Student: This site poses a mixed chemical problem. Positive and negative side chains sit close to methionine, leucines and prolines, so a binder has to match charge and cover greasy surface at once. The target is an acyltransferase from Pseudomonadota, possibly just one domain of it, and the binder is a nanobody.
Target sequence: MQISRSAKLDLTNPRGIHIGDRTLVSFDAAILSHDFVGNRHLDTWIGANCFIGARVVIMPGVRVGDHSVIGAGSVVTRDIPAHSLAMGNPARVVREGIMTARWGIMDPRVLAREGLVLPGTAQPS
Starting nanobody: DVQLVESGGGLVQPGGSLRLSCAASESGFKIYAMAWYRQGPGEQRELVAVIYSSGSTNYADSVKGRFTISRDNAKNMVYLLMSNLRPEDTAVYYCNRYRAGPWGQGTQVTVSS

The predicted pose of the binder on its target:
């Protein structure tokens, strides 16, 4: 994983933050694992090969599935299925069935170079 | 990380059937796309089937029409029903999140007379 120096991981419950391999967390993104209002620690999970855009807020207890892209400035209040592009406040899935390479890269040339298959299609082997 | 345990492999005659099972140990399973892969002797691991959180599926051409992937989100289970098995289906079968690692031990399927 790669995490920007300005990203804010919840220091009140750092063991509750789980970020998968090859995920990029951009600057000023906040990943929370403490529900202050409910006074609870909640594990927050971000999958592999994701892109967490600049100034995104991931609320405590949220799961973001593998190969997902969260648009800059989004507030993620609910789970995001794998292979999703989501954005907004509250974030909504705006595109399903995406594929990403390392760091959430969606460029078709990078995907082809890495042998990745778009969701919804199976390739002969 | 989700723990995944494959089971249901065995020795079967050509034309036979087997159902493989994959148990996930963790809540939140329903958001993941899940896949079965296989690796035959001396071969590279290949995708067999995938099932998305929506329930949509895709299959490798070599197994289309013979294999069915399914999931039970309430039980955190993924299944692969294999019918009309052929010797070339002999492999170690692995369950995993689609295009995510790491790999487990798998379950051996041997199709032989």
């Amino acid at each position: 994983m790669q995490i920007s120096r300005s990203a804010k991981l919840d220091l009140t419950n750092p063991r509750g933050i789980h970020i998968g391999d090859r995920t990029l967390v951009s600057f000023d993104a906040a990943i929370l694992s403490h529900d202050f209002v409910g006074n609870r620690h909640l594990d927050t999970w971000i999958g592999a090969n994701c892109f967490i855009g600049a100034r995104v807020v991931i609320m405590p207890g949220v799961r973001v599935g593998d190969h997902s892209v969260i648009g800059a400035g989004s507030v993620v209040t609910r789970d995001i299925p794998a292979h999703s592009l989501a954005m907004g406040n509250p974030a909504r899935v705006v595109r399903e069935g995406i594929m990403t390479a390392r760091w959430g890269i969606m460029d078709p040339r990078v995907l082809a170079r890495e042998g990745l298959v778009l969701p919804g299609t199976a390739q002969p082997s | 990380d989700v723990q995944l345990v494959e089971s249901g492999g065995g020795l079967v005659q050509p034309g036979g059937s087997l159902r493989l099972s994959c148990a996930a140990s963790e809540s939140g399973f329903k958001i993941y796309a899940m896949a079965w892969y296989r690796q035959g002797p001396g071969e590279q691991r290949e995708l067999v089937a995938v099932i998305y959180s929506s329930g949509s599926t895709n299959y490798a051409d070599s197994v289309k029409g013979r294999f069915t992937i399914s999931r039970d989100n309430a039980k955190n289970m993924v299944y692969l029903l294999m019918s009309n098995l052929r010797p070339e289906d002999t492999a170690v079968y692995y369950c995993n999140r689609y295009r995510a690692g790491p790999w487990g031990q798998g379950t051996q399927v041997t199709v032989s007379s």

Tutor: Number each chain straight through from its first residue, not by an antibody scheme. No measured affinities stand behind anything we discuss; structures and outcomes alike are computed predictions. The starting nanobody is the current lead until a mutant outranks it.

In its modelled pose, CDR1 places Glu26 and Ile31 by the target's Arg63, with Ile31 also near Asp79. CDR2 sets Tyr52 against Pro119. In CDR3, Arg97 forms a salt bridge with the target's Asp66, Tyr98 covers His83 and Met99, and Arg99 reaches Met99 and Leu116.

Student: Take isoleucine 31 to aspartate in CDR1 with arginine 99 to serine in CDR3. Is this pair a gain-of-affinity substitution?

Tutor: No, it reduces predicted affinity. Ile31 rests against the target's Arg63 and Asp79 and shares a backbone-to-backbone hydrogen bond with Ala82. Arg99 covers Met99 and Leu116 and hydrogen-bonds to His67 and Gly115. The mutant's pose is too uncertain to show what replaces these contacts. Aspartate probably suits Asp79 badly, since like charges repel, but the two mutations can't be separated.

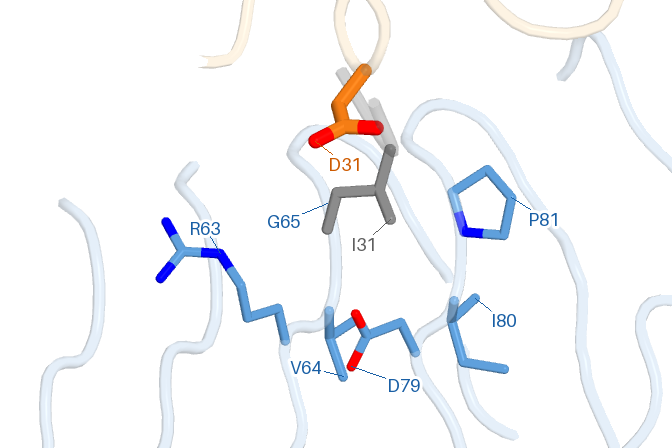
Isoleucine 31 to aspartate, with the old side chain in gray, the new one in orange and target residues including Arg63 and Asp79 in blue. Each close-up shows one of several predicted models, with close polar atoms joined by dashes; the text goes by what most predictions agree on, which may be fewer bonds.

Student: Now two CDR3 neighbours, arginine 97 to histidine and tyrosine 98 to glutamine. Might this variant be expected to bind the target more poorly?

Tutor: Yes, poorer binding is predicted. Arg97 pairs with the target's Asp66, while Tyr98 lies over His83 and Met99. No reliable placement emerges for either new side chain. A likely reason is that histidine carries a weaker positive charge and glutamine has no aromatic ring, though the blame can't be divided.

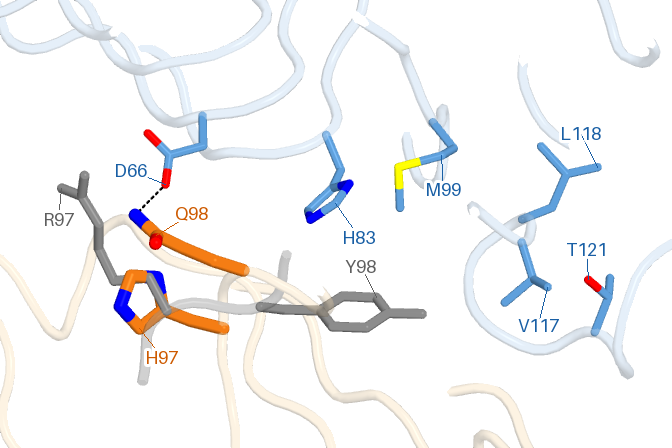
Arginine 97 to histidine and tyrosine 98 to glutamine, beside the target's Asp66, His83 and Met99.

Student: Is the binder improved by isoleucine 31 to serine plus alanine 100 to lysine, the second in CDR3?

Tutor: It appears not; predicted binding worsens. Ile31 has the same role as before, and Ala100 makes only slight contact with the target's Asp66. The mutant's own contacts can't be read with confidence. Serine is smaller and more polar than isoleucine, so it probably covers less of the surface. Whatever lysine might offer Asp66, the pair together falls short.

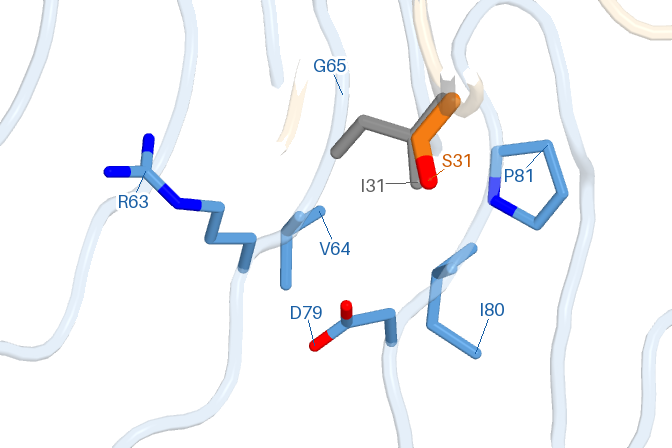
Isoleucine 31 to serine, laid onto the earlier design's pose, near the target's Arg63, Asp79 and Ile80.

Student: Then keep position 31 greasy. Does isoleucine 31 to phenylalanine, alone, sacrifice binding strength?

Tutor: Yes, predicted strength is sacrificed, and here one mutation carries the whole effect. Ile31 sits between the target's Arg63 and Asp79, and phenylalanine's place there is unresolved. Since it is also nonpolar, the likelier difficulty is its larger, flat ring in a space that suits isoleucine.

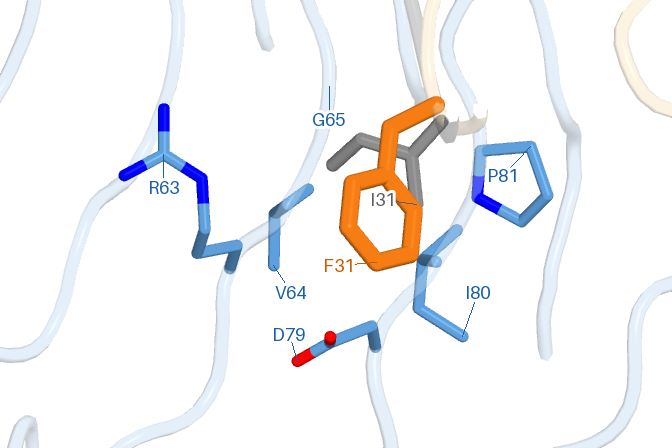
Isoleucine 31 to phenylalanine, beside the target's Arg63, Asp79 and Pro81.

Student: Can tyrosine 98 to lysine, on its own in CDR3, be regarded as beneficial for engagement of the target?

Tutor: No, it is predicted to be detrimental. Tyr98 covers the target's His83 and Met99, and the model gives no dependable position for lysine. Lysine swaps an aromatic ring for a flexible, charged chain, which is probably a poor match for Met99.

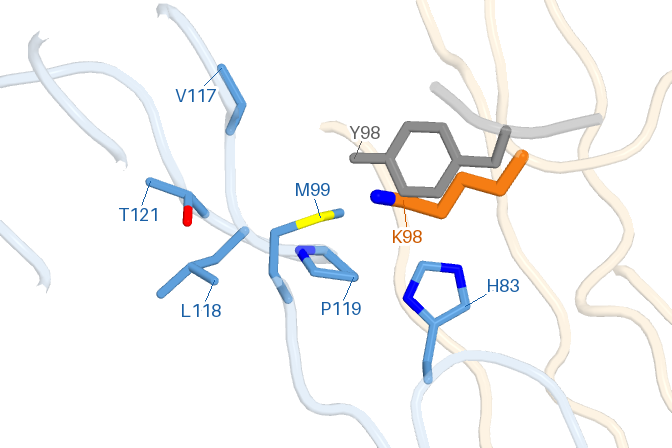
Tyrosine 98 to lysine, with the target's His83, Met99 and Leu118.

Student: True or false: the variant with isoleucine 31 to aspartate and tyrosine 59 to phenylalanine, the latter in CDR2, binds the target less tightly than the current lead does.

Tutor: True, it is predicted to bind less tightly. Tyr59 only grazes the target's Ala122, whereas Ile31 contacts Arg63 and Asp79. The mutant's pose is again unsettled. Aspartate's charge beside Asp79 is a plausible cause, but phenylalanine 59 was never tested separately.

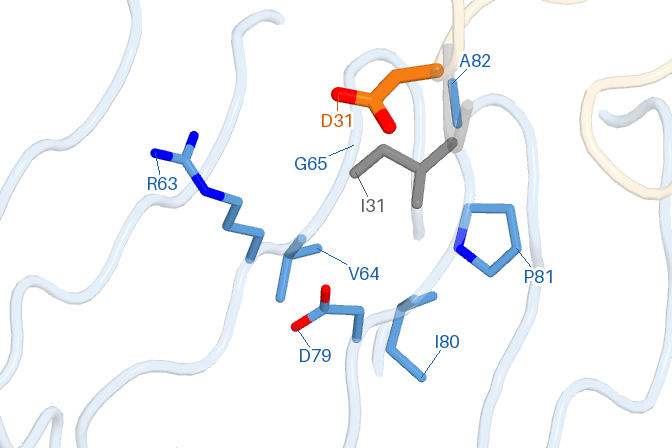
Isoleucine 31 to aspartate, shown with the target's Arg63, Asp79 and Ala82.

Student: Staying in CDR1, is tyrosine 32 to glutamate with alanine 33 to phenylalanine a gain-of-affinity substitution?

Tutor: No, it reduces predicted affinity. Tyr32 lies against the target's Gly65, and Ala33 lightly touches Ala82 and His83. Neither replacement has a trustworthy placement. Phenylalanine is much bulkier than alanine and may crowd that spot, but glutamate changes at the same time, so the cause stays open.

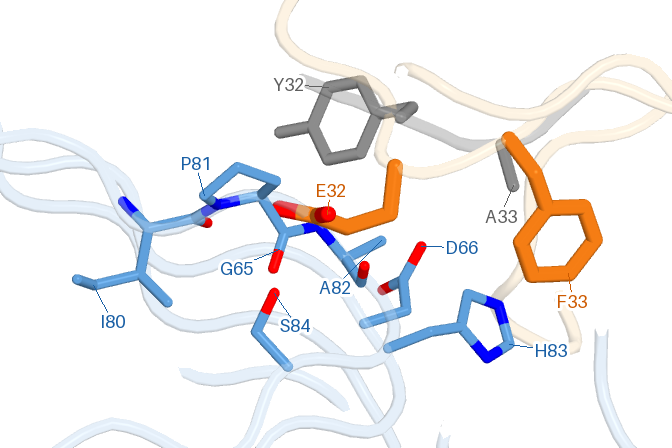
Tyrosine 32 to glutamate and alanine 33 to phenylalanine, laid onto the earlier design's pose, near the target's Gly65, Ala82 and His83.

Student: Might glycine 28 to asparagine in CDR1, combined with tyrosine 52 to phenylalanine in CDR2, be expected to bind more poorly?

Tutor: Yes, poorer binding is predicted. Gly28 has slight contact with the target's Arg63. Tyr52 rests against Pro119, and its side chain hydrogen-bonds to the backbone of Gly120. Phenylalanine keeps the ring but lacks the hydroxyl, so losing that hydrogen bond may contribute. The new pose is too unclear to confirm it, and asparagine 28 may matter too.

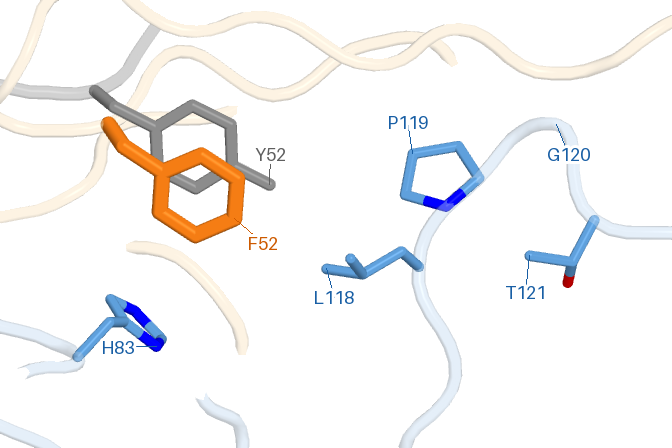
Tyrosine 52 to phenylalanine, with the target's Pro119 and Gly120.

Student: Is the binder improved by tyrosine 59 to threonine in CDR2 together with arginine 99 to glycine in CDR3?

Tutor: It appears so, and by a large predicted margin. Both mutations carry forward into the new current lead. Thr59 makes slight contact with the target's Pro119 instead of Ala122. Gly99 gives up most of arginine's contacts, keeping only a light touch on His67 and Leu116. Elsewhere, the binder's Leu47 now meets Pro119, Tyr52 moves from Pro119 to Gly97, and the backbone of Tyr98 hydrogen-bonds to His83. Perhaps removing arginine's bulk lets the binder settle differently, but the pair shares the credit.

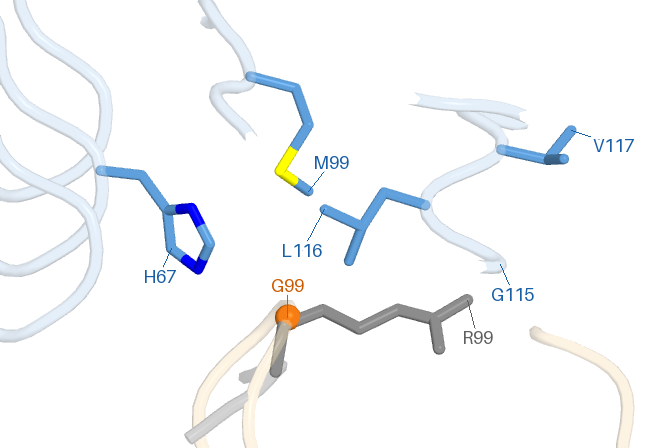
Arginine 99 to glycine, beside the target's His67, Met99 and Leu116.

Student: From that lead, does arginine 97 to lysine with tyrosine 98 to phenylalanine sacrifice binding strength?

Tutor: Yes, predicted strength is sacrificed, even though the contacts look much alike. Lys97 keeps the salt bridge to the target's Asp66. Phe98 keeps its backbone hydrogen bond to His83 and still covers His83 and Met99, trading Leu118 for Pro119. The listed contacts don't explain the size of the loss. Phenylalanine does lack tyrosine's hydroxyl, but that is only a possible factor.

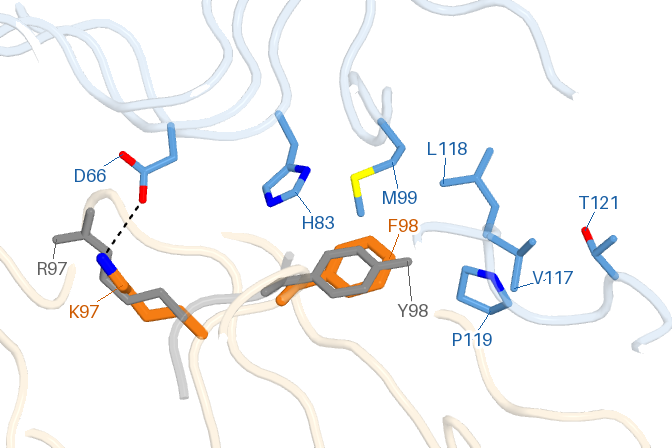
Arginine 97 to lysine and tyrosine 98 to phenylalanine, near the target's Asp66, His83 and Met99.

Student: Can glycine 99 to glutamine, alone, be regarded as beneficial for engagement of the target?

Tutor: No, it is predicted to be detrimental, despite adding local contacts. Gln99 lies against the target's Met99 and Leu116, and its backbone hydrogen-bonds to His67. But the whole pose shifts. Leu47 loses Pro119, Tyr52 swaps Gly97 for Pro119, and Tyr98 loses its backbone hydrogen bond to His83. Ile31 gains Val64 and Ala100 gains Asp66, which evidently doesn't compensate. Glutamine's extra size probably drives the shift.

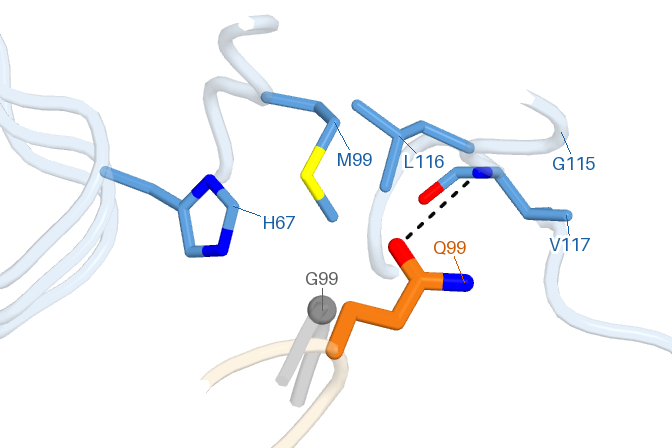
Glycine 99 to glutamine, with the target's His67, Met99 and Leu116.

Student: True or false: the tyrosine 32 to aspartate variant, a single CDR1 mutation, binds the target less tightly than the current lead does.

Tutor: False; it is predicted to bind more tightly, so Asp32 joins Thr59 and Gly99 in the lead. The contacts don't explain why. Tyr32 rests against the target's Gly65 and Asp66, while Asp32 merely touches Ala82, and Leu47 loses Pro119. On paper that is a loss of contact, so the reason remains open.

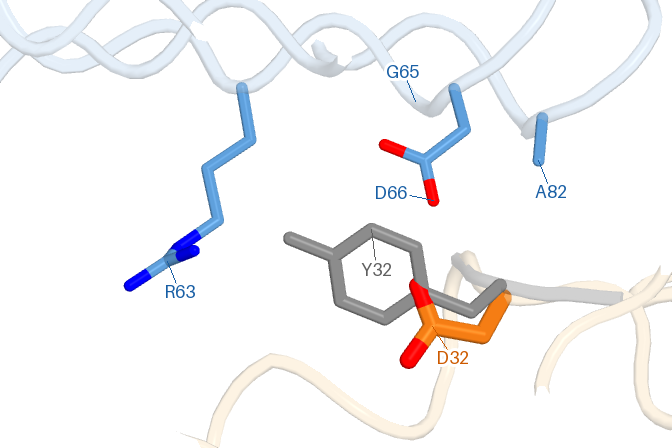
Tyrosine 32 to aspartate, near the target's Arg63, Gly65, Asp66 and Ala82.

Student: Is tyrosine 52 to glutamine in CDR2 with glycine 99 to valine in CDR3 a gain-of-affinity substitution?

Tutor: No, it reduces predicted affinity, and severely. In the lead, Tyr52 covers the target's His83 and Gly97, and Gly99 stays close to His67, Met99 and Leu116. The mutant has no clear pose. Glutamine lacks the aromatic ring and valine adds bulk where glycine sits; either could hurt, and this mutant can't say which.

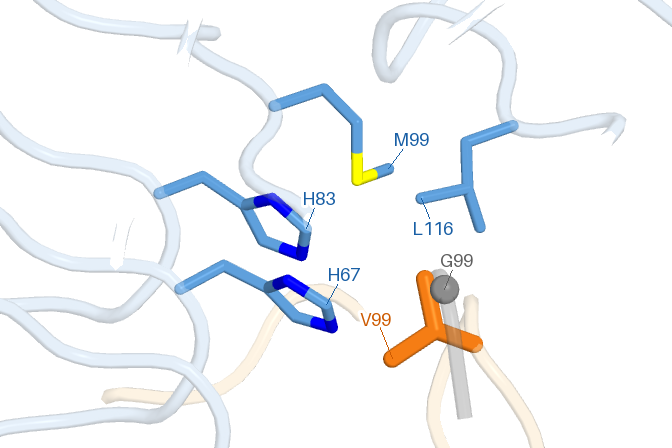
Glycine 99 to valine, beside the target's His67, Met99 and Leu116.

Student: Might isoleucine 31 to leucine, paired with arginine 97 to tyrosine, be expected to bind the target more poorly?

Tutor: Yes, much poorer binding is predicted. Ile31 rests against the target's Arg63 and keeps its backbone link to Ala82; Arg97 holds the salt bridge to Asp66. The replacements can't be placed reliably. Tyrosine has no positive charge to offer Asp66, a likely contributor. Leucine is a subtler change, and its share is unknown.

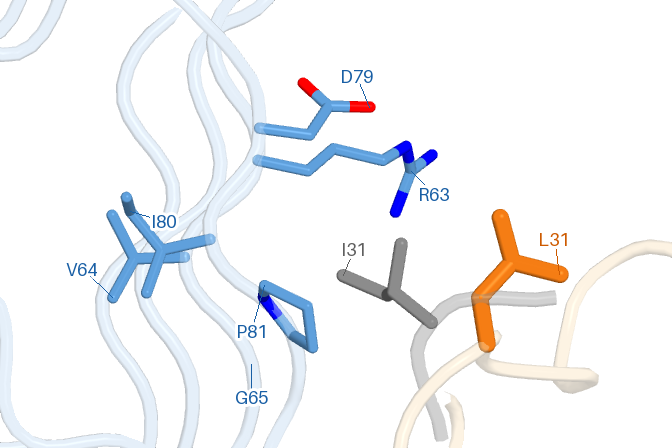
Isoleucine 31 to leucine, laid onto the earlier design's pose, with the target's Arg63, Asp79 and Ile80.

Student: Is the binder improved by glutamate 26 to aspartate in CDR1 and serine 54 to isoleucine in CDR2?

Tutor: It appears not; predicted binding worsens greatly. Glu26 only brushes the target's Arg63, while Ser54 hydrogen-bonds to Glu96. The mutant's contacts are unresolved. Isoleucine's side chain can't hydrogen-bond, so it probably leaves Glu96 without that partner. Aspartate keeps the negative charge on a shorter chain, and its effect isn't isolated.

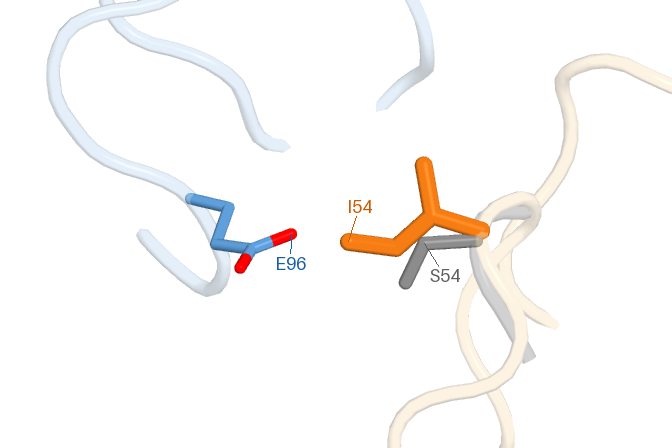
Serine 54 to isoleucine, facing the target's Glu96.

Student: Does serine 56 to asparagine in CDR2, with glycine 101 to aspartate in CDR3, sacrifice binding strength?

Tutor: No, predicted strength improves, and both mutations enter the lead. Ser56 only skims the target's Glu96, whereas Asn56 hydrogen-bonds to it. The binder's Ser27 also gains a hydrogen bond to Arg63. Residue 101 has no lasting target contact before or after. The longer, polar asparagine plausibly helps at Glu96, but aspartate 101 came with it, so the credit is shared.

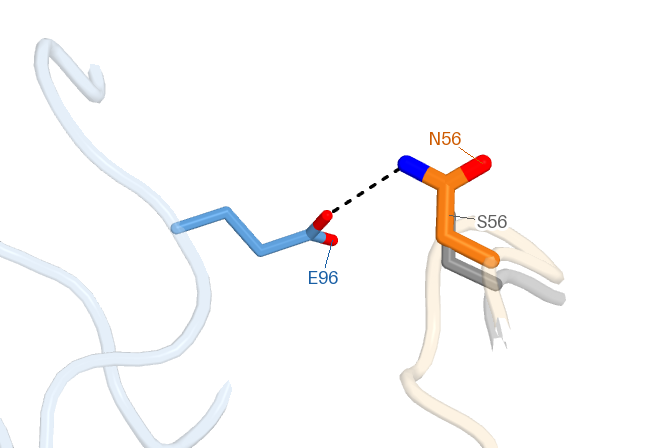
Serine 56 to asparagine, facing the target's Glu96.

Student: Can isoleucine 31 to methionine, alone, be regarded as beneficial for engagement of the target?

Tutor: No, it is predicted to be strongly detrimental. Met31 keeps the backbone hydrogen bond to the target's Ala82 but leaves Arg63 for Asp79, Ile80 and Pro81. Ser27 also loses its hydrogen bond to Arg63. Methionine is nonpolar too, so greasiness alone isn't enough; its longer, more flexible chain probably fits less well.

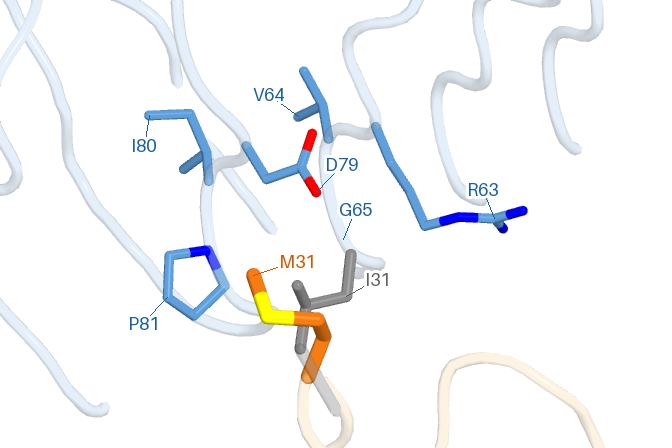
Isoleucine 31 to methionine, near the target's Arg63, Asp79, Ile80 and Pro81.

Student: True or false: the tyrosine 98 to alanine variant binds the target less tightly than the current lead does.

Tutor: True, it is predicted to bind far less tightly. Tyr98 covers the target's His83 and Met99, and its backbone hydrogen-bonds to His83. Alanine's placement is uncertain, but it has no ring to cover that surface, the likeliest reason for the loss.

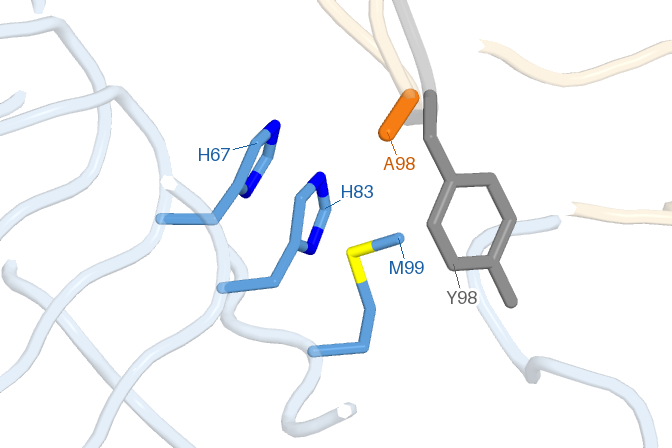
Tyrosine 98 to alanine, beside the target's His67, His83 and Met99.

Student: Which design stands as the overall best?

Tutor: The lead carrying Asp32, Asn56, Thr59, Gly99 and Asp101. It is predicted to bind far better than the start, with moderate confidence in its interface.
Final nanobody: DVQLVESGGGLVQPGGSLRLSCAASESGFKIDAMAWYRQGPGEQRELVAVIYSSGNTNTADSVKGRFTISRDNAKNMVYLLMSNLRPEDTAVYYCNRYGADPWGQGTQVTVSS

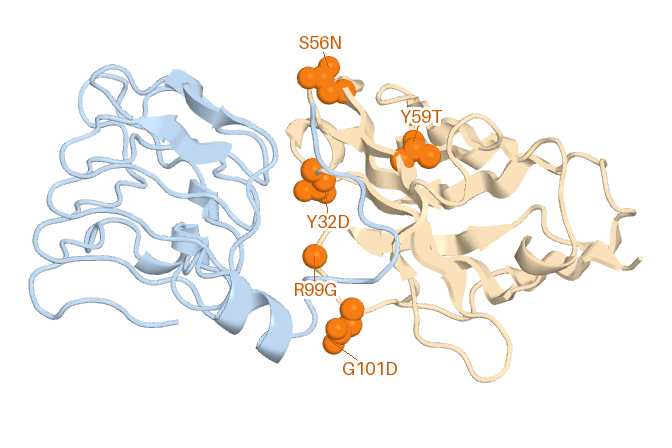
The whole final complex, with the target in pale blue, the binder in pale orange and the side chains that differ from the start as orange spheres.

Student: So what does this target want from a binder?

Tutor: The predictions favor isoleucine at 31, beside the target's Arg63. Phenylalanine and methionine each fail there alone, and aspartate, serine and leucine fail in company. They also favor tyrosine at 98, over His83 and Met99: lysine and alanine fail alone, glutamine and phenylalanine in pairs.

Arginine suits 97, opposite Asp66, though every replacement there came with a second mutation. Tyrosine looks right at 52, now against His83, Glu96 and Gly97, with the same caution. Near Glu96, small polar side chains are favored: Ser54 and Asn56 both hydrogen-bond to it.

Glycine is favored at 99, where glutamine alone does worse despite touching more. Aspartate is favored at 32, for reasons the contacts don't reveal. Threonine 59 and aspartate 101 arrived in winning pairs, so their own worth is unknown.

Student: And what should a designer avoid?

Tutor: By these predictions, avoid reshaping the side chain at 31, removing the ring at 98, adding bulk at 99, or, more tentatively, putting a greasy residue at 54. And don't judge a mutation by its new contacts alone: glutamine 99 gains several while the rest of the interface shifts.